The binder covers a surface of bacterial guanylate kinase where two helices, a strand and neighbouring loops bring together aromatic and aliphatic side chains, bordered by charged ones. The binder itself is a helical miniprotein of 64 residues. No binding measurements enter this account, and every structure and outcome is a prediction.

Target sequence: MKGNRLIIISAPSGTGKTSVIQRLLVTHPNMIHSVSCTTRPKRGAEVDGKDYHFIPQEIFQQWIKEGKFVEWAKVHHRYYGTLKAPLDQALQEGKDVVLDLDVEGGMALKKIYGERALTLFLLPPSVEELERRLSERGTDSPEERQIRLDNAHHELAHKDRYDHQIMNDNLKHACEAIEKLLKQD

Starting binder sequence: MRRPSSRESRREKRRLIQELARLMRKHGMIRDPNRKFWMAILNSETVRELRKMLRLFERYYRNQ

A model of the two together, with the target as the first chain:
């Protein structure tokens, strides 16, 4: 493994991104997962430092003004973001860092880190299967279902902006394809 | 005396990091699972930025 890279993975909801990342982390001891910062309160059994870094909103907002985030967003009155310093330290230590980001976050990091960022888009076996899975949540209102479908189509529309597209029809095969890319040059 | 030496700056930086870390541990912001994250942030800052951060965190905790 080369190390010293950001591996940015995006996927529509329901594509299996979490399982792919977890398997990569198990099989790559030099890889760590980037933990996002948020201003939302910790819930239930969540652990500060593992699920999120839970940051007071006043501090988060000051860090936005100071340019400390490589990417951030406001979602439903809460902030989410990725700090530059911990990423840079992990890279300086020779680690690979995997991040699960949306399209906007992934493109922001690619712009900042250039050749050190490898962007991967996970594809479901078919668009029809993704639409079927998103439509089958029986408790969603028609409006909620449409929002999820719109978000998935929005994300899929950007797949060609990524360095590579990886089909997740089988978890092992998707991870093997990613491993081949990590071993190149 | 207008500008401290590199050695003086490193000493002041270590002092500020220790003071910030102590304050943050006292108030539960630094704990074992997030310790490496916070130390990365503190070590990355200049002396000037650490002084600003100390004032920010002191103000935040005073207002709790």
């Amino acid at each position: 493994m080369k190390g010293n890279r950001l591996i940015i993975i995006s996927a529509p909801s329901g594509t299996g991104k979490t399982s792919v990342i977890q398997r990569l982390l198990v099989t790559h001891p030099n890889m760590i997962h980037s933990v996002s910062c948020t201003t939302r309160p910790k819930r239930g059994a969540e652990v500060d430092g593992k699920d999120y870094h839970f940051i007071p909103q006043e501090i988060f907002q000051q860090w936005i003004k100071e340019g400390k985030f490589v990417e951030w967003a406001k979602v439903h009155h809460r902030y989410y973001g990725t700090l530059k310093a911990p990423l840079d330290q992990a890279l300086q230590e020779g680690k690979d860092v995997v991040l699960d980001l949306d399209v906007e976050g992934g493109m922001a990091l690619k712009k900042i880190y250039g050749e050190r960022a490898l962007t991967l888009f996970l594809l479901p076996p078919s668009v029809e299967e993704l639409e079927r899975r998103l439509s089958e949540r029986g408790t969603d209102s028609p409006e909620e279902r449409q929002i999820r479908l719109d978000n998935a189509h929005h994300e899929l529309a950007h797949k060609d902006r990524y360095d590579h597209q990886i089909m997740n029809d089988n978890l092992k095969h998707a991870c093997e394809a990613i491993e081949k890319l990590l071993k190149q040059d | 005396m207008r500008r401290p030496s590199s050695r003086e700056s490193r000493r002041e930086k270590r002092r500020l990091i220790q003071e910030l870390a102590r304050l943050m541990r006292k108030h539960g912001m630094i704990r074992d699972p997030n310790r490496k994250f916070w130390m990365a942030i503190l070590n990355s800052e200049t002396v000037r930025e650490l002084r600003k951060m100390l004032r920010l965190f002191e103000r935040y905790y005073r207002n709790q």

In the starting model, the binder's second helix places Phe37, Trp38 and Ile41 against a patch that includes target His53, Ile55, Trp63, Leu83 and Pro86. Its third helix sets Leu56, Phe57 and Tyr60 around target Ile59, while binder Glu45 and Glu49 form salt bridges with target Lys68. Each trial makes one mutation in the parent sequence, meaning the best binder up to that point.

In trial 1, mutating alanine 40 to proline is predicted to weaken binding greatly. Ala40 lies in the binder's second helix against target Gln89, whereas the proline variant cannot be placed reliably on the target. Proline lacks the amide hydrogen needed for helical hydrogen bonding, so it probably distorts this interface helix. Alanine is retained.

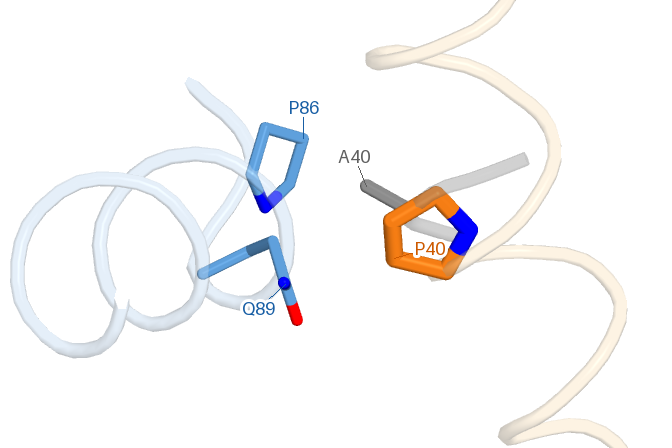
Alanine 40 to proline beside target Pro86 and Gln89, with the old side chain in gray, the new one in orange and target residues in blue. Dashes in these pictures mark polar contacts in a single prediction; only those that persist from model to model count as bonds in the text.

Trial 2 changes arginine 10 to glutamate, and the variant is modelled as about as effective a binder as the parent sequence. Neither side chain makes lasting contact with the target from this position in the first helix, which may explain why reversing the charge matters little. The mutation is not kept.

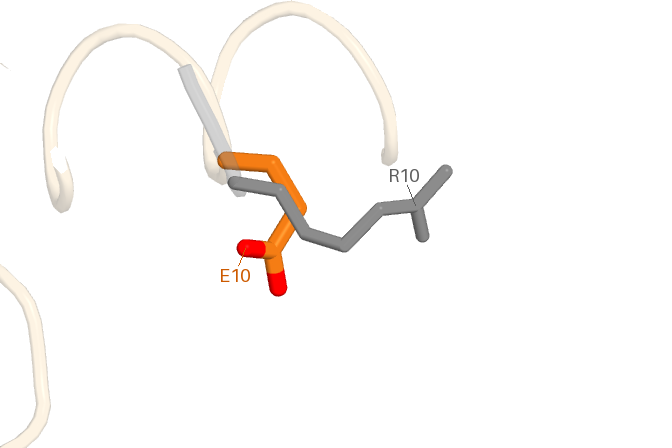
Arginine 10 to glutamate, with no target residue near enough to draw.

In trial 3, the binder carrying phenylalanine 37 to histidine shows a large loss of predicted affinity relative to the parent sequence. From the second helix, binder Phe37 rests against target Cys37, His53, Leu83 and Pro86; with histidine, no dependable bound arrangement emerges. A smaller, polar ring seems a poor match for this largely nonpolar site, and phenylalanine stays.

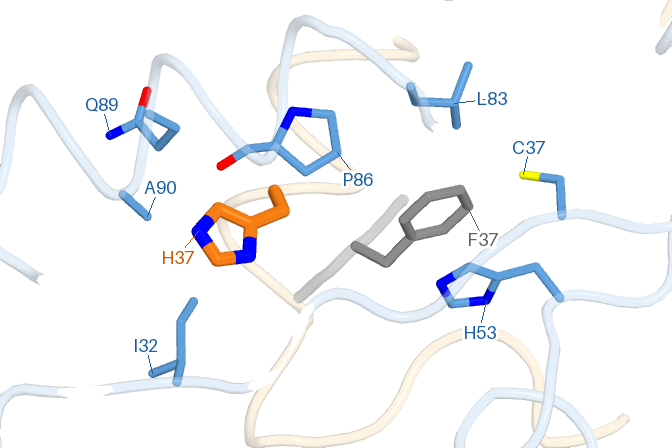
Phenylalanine 37 to histidine among target residues including Cys37, His53, Leu83 and Pro86.

According to the prediction for trial 4, phenylalanine 37 to asparagine makes the binder worse at holding the target. Of the ring's former partners, the short amide keeps only target Pro86. The binder shifts, with its Pro33 leaving target Val47 and Lys50 and its Arg31 gaining a hydrogen bond to the backbone of target Asp48. The rearrangement apparently does not make up for the lost nonpolar packing, and the variant is dropped.

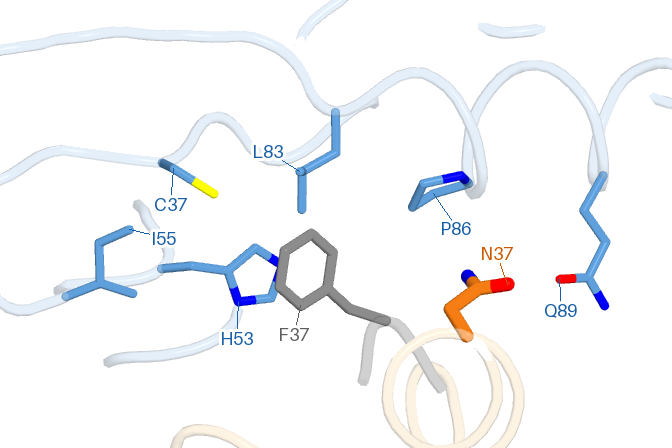
Phenylalanine 37 to asparagine near target Cys37, His53, Leu83 and Pro86.

In trial 5, the computed binding outcome for proline 33 to glycine is a gain over the parent sequence. Pro33, in the binder loop preceding the second helix, leans on target Val47 and Lys50, while glycine only grazes target Asp48. Binder Met29 gains contact with target Ile55, but the salt bridge from binder Lys36 to target Glu93 disappears, as does packing against target Cys37 and Gln89. These contacts do not readily explain the gain; glycine's backbone freedom may let the loop settle with less strain. Gly33 enters the parent sequence.

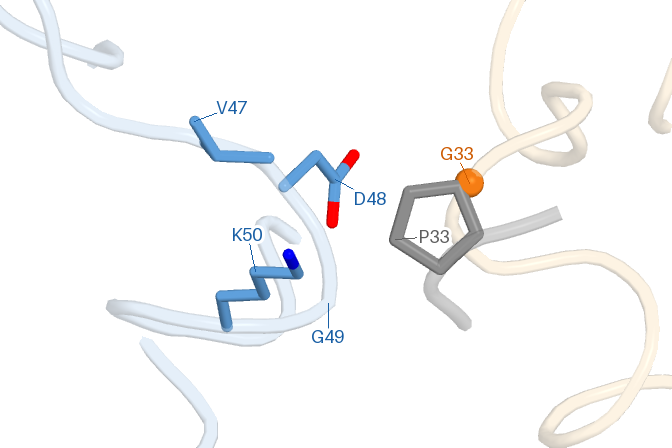
Proline 33 to glycine beside target Val47, Asp48, Gly49 and Lys50.

In trial 6, phenylalanine 57 to isoleucine sharply weakens predicted binding. In the parent sequence, this ring on the third helix lies against target Ile59 and Trp63, whereas isoleucine only brushes Ile59. Binder Tyr60 also loses target Ile59, and binder Met29 moves to that residue from target Ile55. The shorter, branched side chain seems to give up packing that this version of the binder depends on, and it is not adopted.

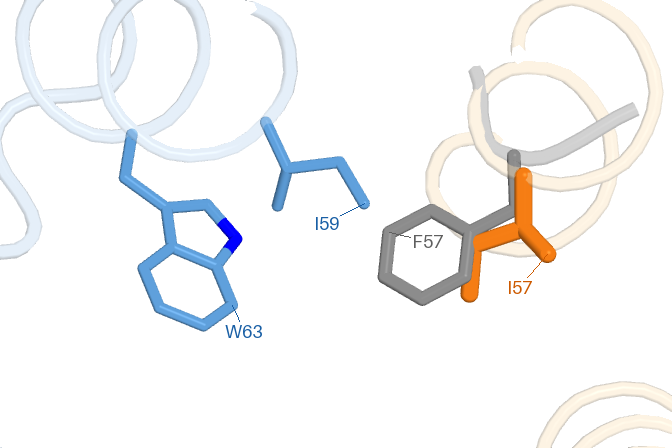
Phenylalanine 57 to isoleucine with target Ile59 and Trp63.

Trial 7 changes glutamate 12 to glutamine, giving a variant expected to bind about as well as the parent sequence. The mutation removes a charge from the first helix at a position where neither residue steadily engages the target. Glutamate remains.

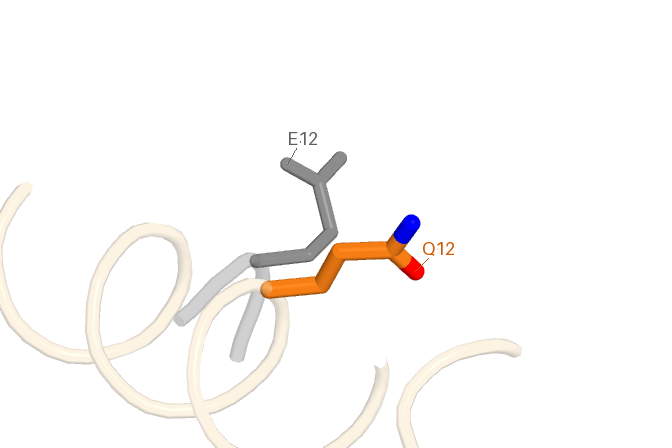
Glutamate 12 to glutamine, with no target residue within drawing range.

In trial 8, the binder carrying arginine 2 to proline shows essentially no change in computed affinity. This position, in the loop at the binder's amino terminus, has no persistent target contact before or after. Proline is presumably easier to accommodate here than within an interface helix. The parent sequence is unchanged.

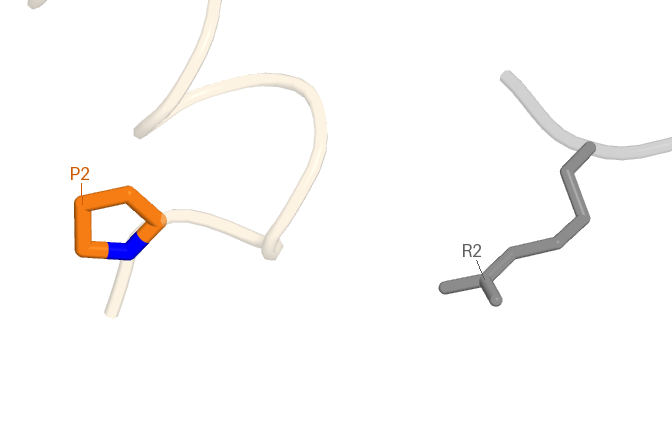
Arginine 2 to proline, with the old binder superimposed on the new pose and no target residue close enough to show.

The prediction for trial 9 is that phenylalanine 37 to tyrosine makes the binder worse at holding the target. Tyrosine keeps target Pro86 but exchanges His53 and Leu83 for Gln89. The binder repositions, bringing its Met29 and Arg31 to target Asp48, while its Trp38 loses target Ile55 and its Glu49 loses the salt bridge to target Lys68. The added hydroxyl may be too polar or too bulky for the place that phenylalanine occupies. The mutation is discarded.

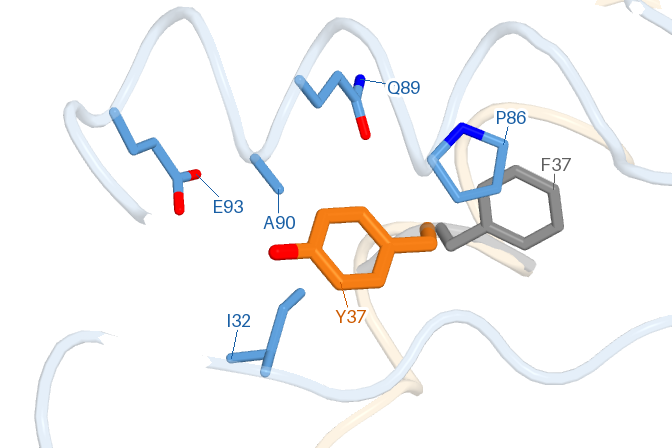
Phenylalanine 37 to tyrosine near target Pro86, Gln89 and Glu93, with the old binder superimposed on the new pose.

In trial 10, the modelled outcome for isoleucine 41 to phenylalanine is a gain in binding. In the parent sequence, this residue of the second helix contacts only target Pro86. Phenylalanine also reaches target Trp63 and Leu83, and binder Trp38 picks up target His53. The larger ring plausibly covers hydrophobic surface that isoleucine leaves open and gives the target tryptophan an aromatic partner. Phe41 is carried forward together with Gly33.

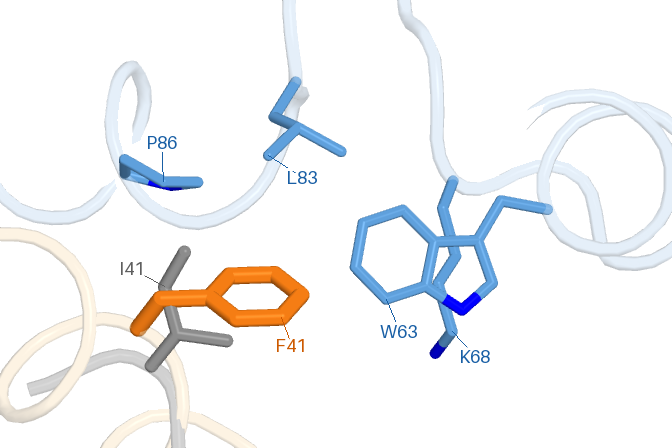
Isoleucine 41 to phenylalanine with target Trp63, Lys68, Leu83 and Pro86.

In trial 11, arginine 2 to proline, now applied to the updated parent sequence, leaves predicted binding much as it is. Neither residue forms a stable contact with the target from the terminal loop, and arginine is retained.

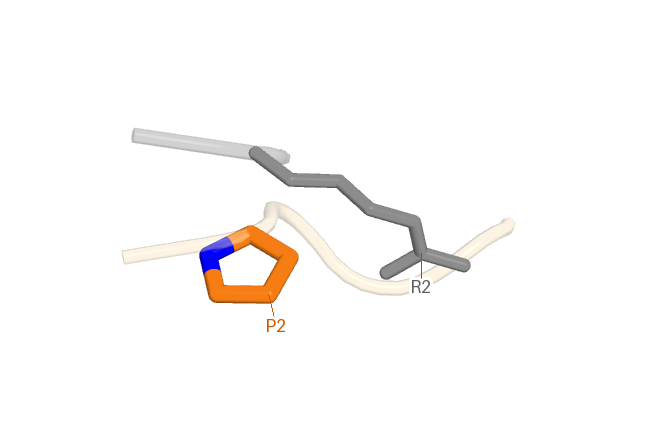
Arginine 2 to proline, with no target residue near enough to appear.

Trial 12 changes phenylalanine 57 to tryptophan, and the variant is predicted to be a far weaker binder than the parent sequence. Tryptophan preserves the contacts with target Ile59 and Trp63 and adds target Pro56, so the contacts alone do not account for the loss. The bulkier indole may fit only with strain. Phenylalanine is kept.

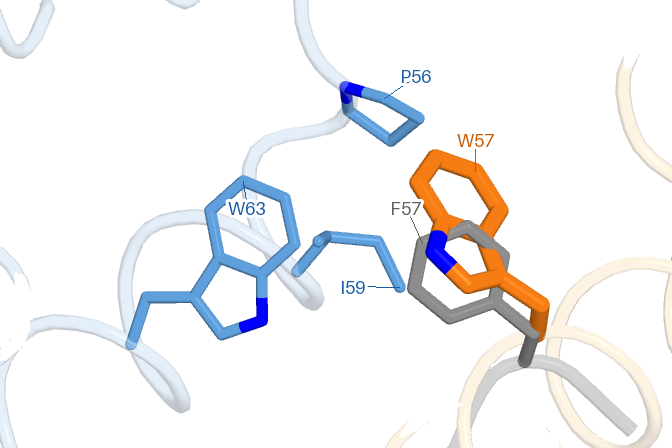
Phenylalanine 57 to tryptophan with target Pro56, Ile59 and Trp63.

In trial 13, the binder carrying arginine 59 to lysine shows about the same modelled affinity as the parent sequence. Although this arginine in the third helix pairs with target Glu58 in the starting model, it has no steady contact in the current parent, and neither does lysine. The exchange preserves the positive charge and is not carried forward.

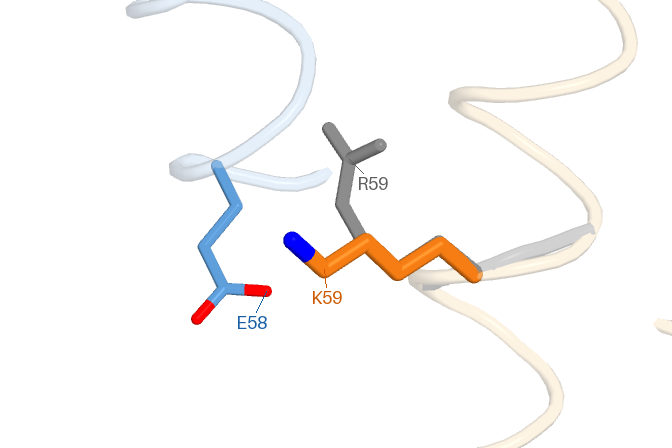
Arginine 59 to lysine near target Glu58.

According to the prediction for trial 14, phenylalanine 37 to leucine makes the binder much worse at holding the target. Leucine still meets target His53 and Pro86 but no longer reaches Leu83. Binder Met29 and Phe41 gain contacts with target Trp63 and Lys68, respectively, while binder Arg31 approaches the like charge of target Lys42. Taken with the other substitutions here, this suggests that the site needs the shape of a phenyl ring as well as its nonpolar character. Leucine is rejected.

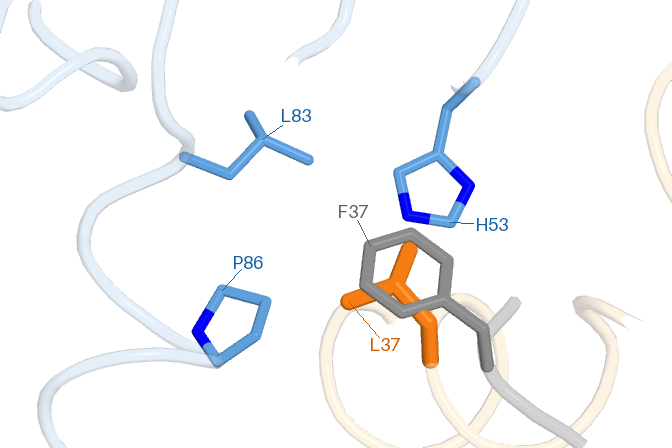
Phenylalanine 37 to leucine with target His53, Leu83 and Pro86.

In trial 15, the computed binding outcome for lysine 52 to glutamate is roughly neutral. The lysine, in the third helix, makes only glancing contact with target Glu66. Glutamate puts a like charge beside that residue, while binder Glu49 loses both its unfavorable proximity to target Glu66 and its salt bridge with target Lys68. These changes may partly offset each other or be softened by solvent. Lysine stays.

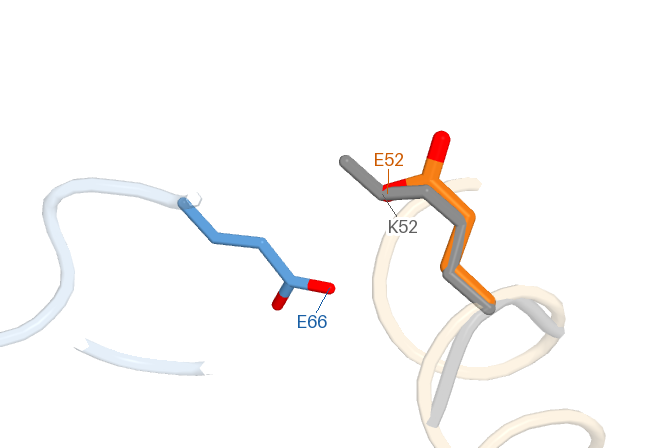
Lysine 52 to glutamate beside target Glu66.

In trial 16, phenylalanine 41 to arginine greatly weakens predicted binding. Arginine still lies against target Trp63 and Pro86 but gives up Leu83, and the binder moves. Its Phe37 leaves target Pro86 and meets Ile55 and Trp63, its Trp38 loses target His53, and its Met29 loses target Ile55. A new hydrogen bond from binder Glu45 to target Trp63 does not rescue the variant. A charge is probably costly on this hydrophobic patch, and Phe41 remains.

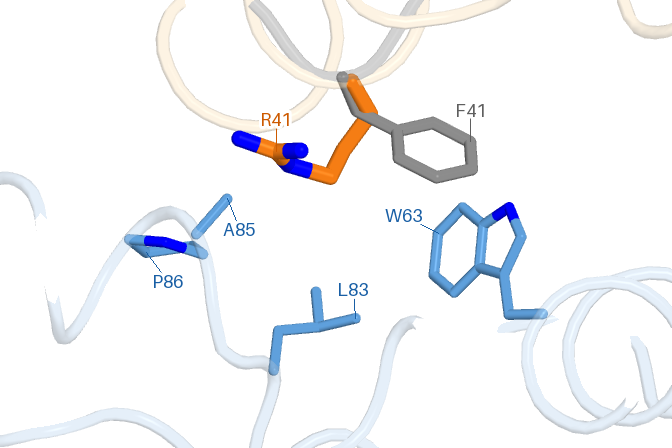
Phenylalanine 41 to arginine with target Trp63, Leu83, Ala85 and Pro86, the old binder superimposed on the new pose.

Trial 17 changes phenylalanine 57 to isoleucine in the current parent sequence, and the variant is computed to be about an equally effective binder. As in trial 6, isoleucine loses target Trp63 and scarcely reaches Ile59, yet the large penalty does not recur. The two parents differ only at binder position 41. Phe41, which here also gains target Lys68, may cover target Trp63 well enough to make the ring at binder position 57 less important. The mutation is not adopted.

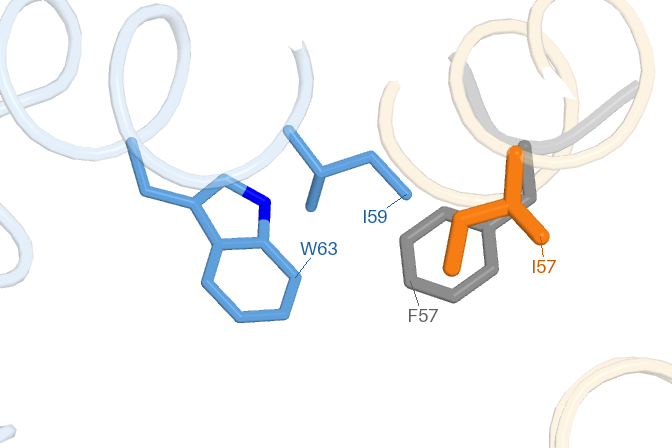
Phenylalanine 57 to isoleucine beside target Ile59 and Trp63.

In trial 18, the binder carrying leucine 42 to phenylalanine shows no appreciable change in predicted affinity. Although next to Phe41 in the binder's second helix, neither side chain holds a contact with the target. Binder Trp38 loses target His53 and Leu83 without evident cost. Leucine is retained.

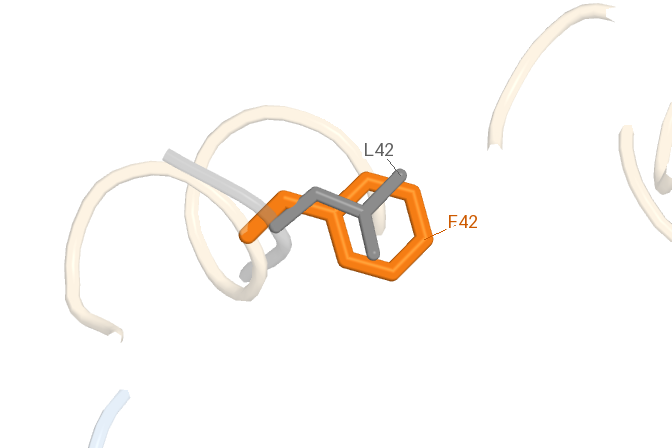
Leucine 42 to phenylalanine, with no target residue close enough to draw.

The best design overall is that of trial 10, which combines proline 33 to glycine with isoleucine 41 to phenylalanine. It is predicted to bind far better than the starting binder, and its interface is modelled with confidence.

Final binder sequence: MRRPSSRESRREKRRLIQELARLMRKHGMIRDGNRKFWMAFLNSETVRELRKMLRLFERYYRNQ

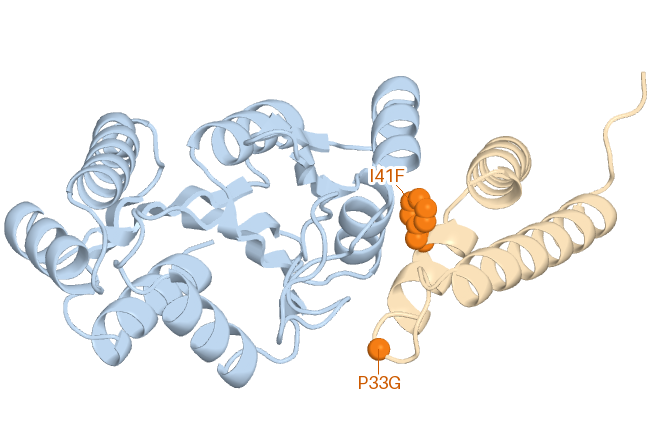
The whole final complex, with the target in pale blue, the binder in pale orange and the side chains that differ from the start as orange spheres.

The predictions favor a binder that presents an aromatic cluster to target His53, Ile55, Trp63, Leu83 and Pro86. Binder position 37 does best with phenylalanine, ahead of histidine, asparagine, tyrosine and leucine, and position 41 prefers phenylalanine to isoleucine or arginine. Binder Trp38 completes the cluster but is untested. Against target Ile59 and Trp63, phenylalanine is the dependable choice at binder position 57, with isoleucine tolerated only in the presence of Phe41. In the loop leading into the cluster, glycine is favored over proline at position 33.

Around this core, the final model has binder Asn34 hydrogen bonded to target Asp48, binder Glu45 and Glu49 paired with target Lys68, and further packing from binder Met29, Met53, Leu56 and Tyr60, none of which is tested by mutation. The changes tried at binder positions 2, 10, 12, 42, 52 and 59 make little predicted difference. The predictions favor avoiding proline within the second helix, polar or charged groups at positions 37 and 41, a smaller aliphatic residue at 37, and the added bulk of tryptophan at 57.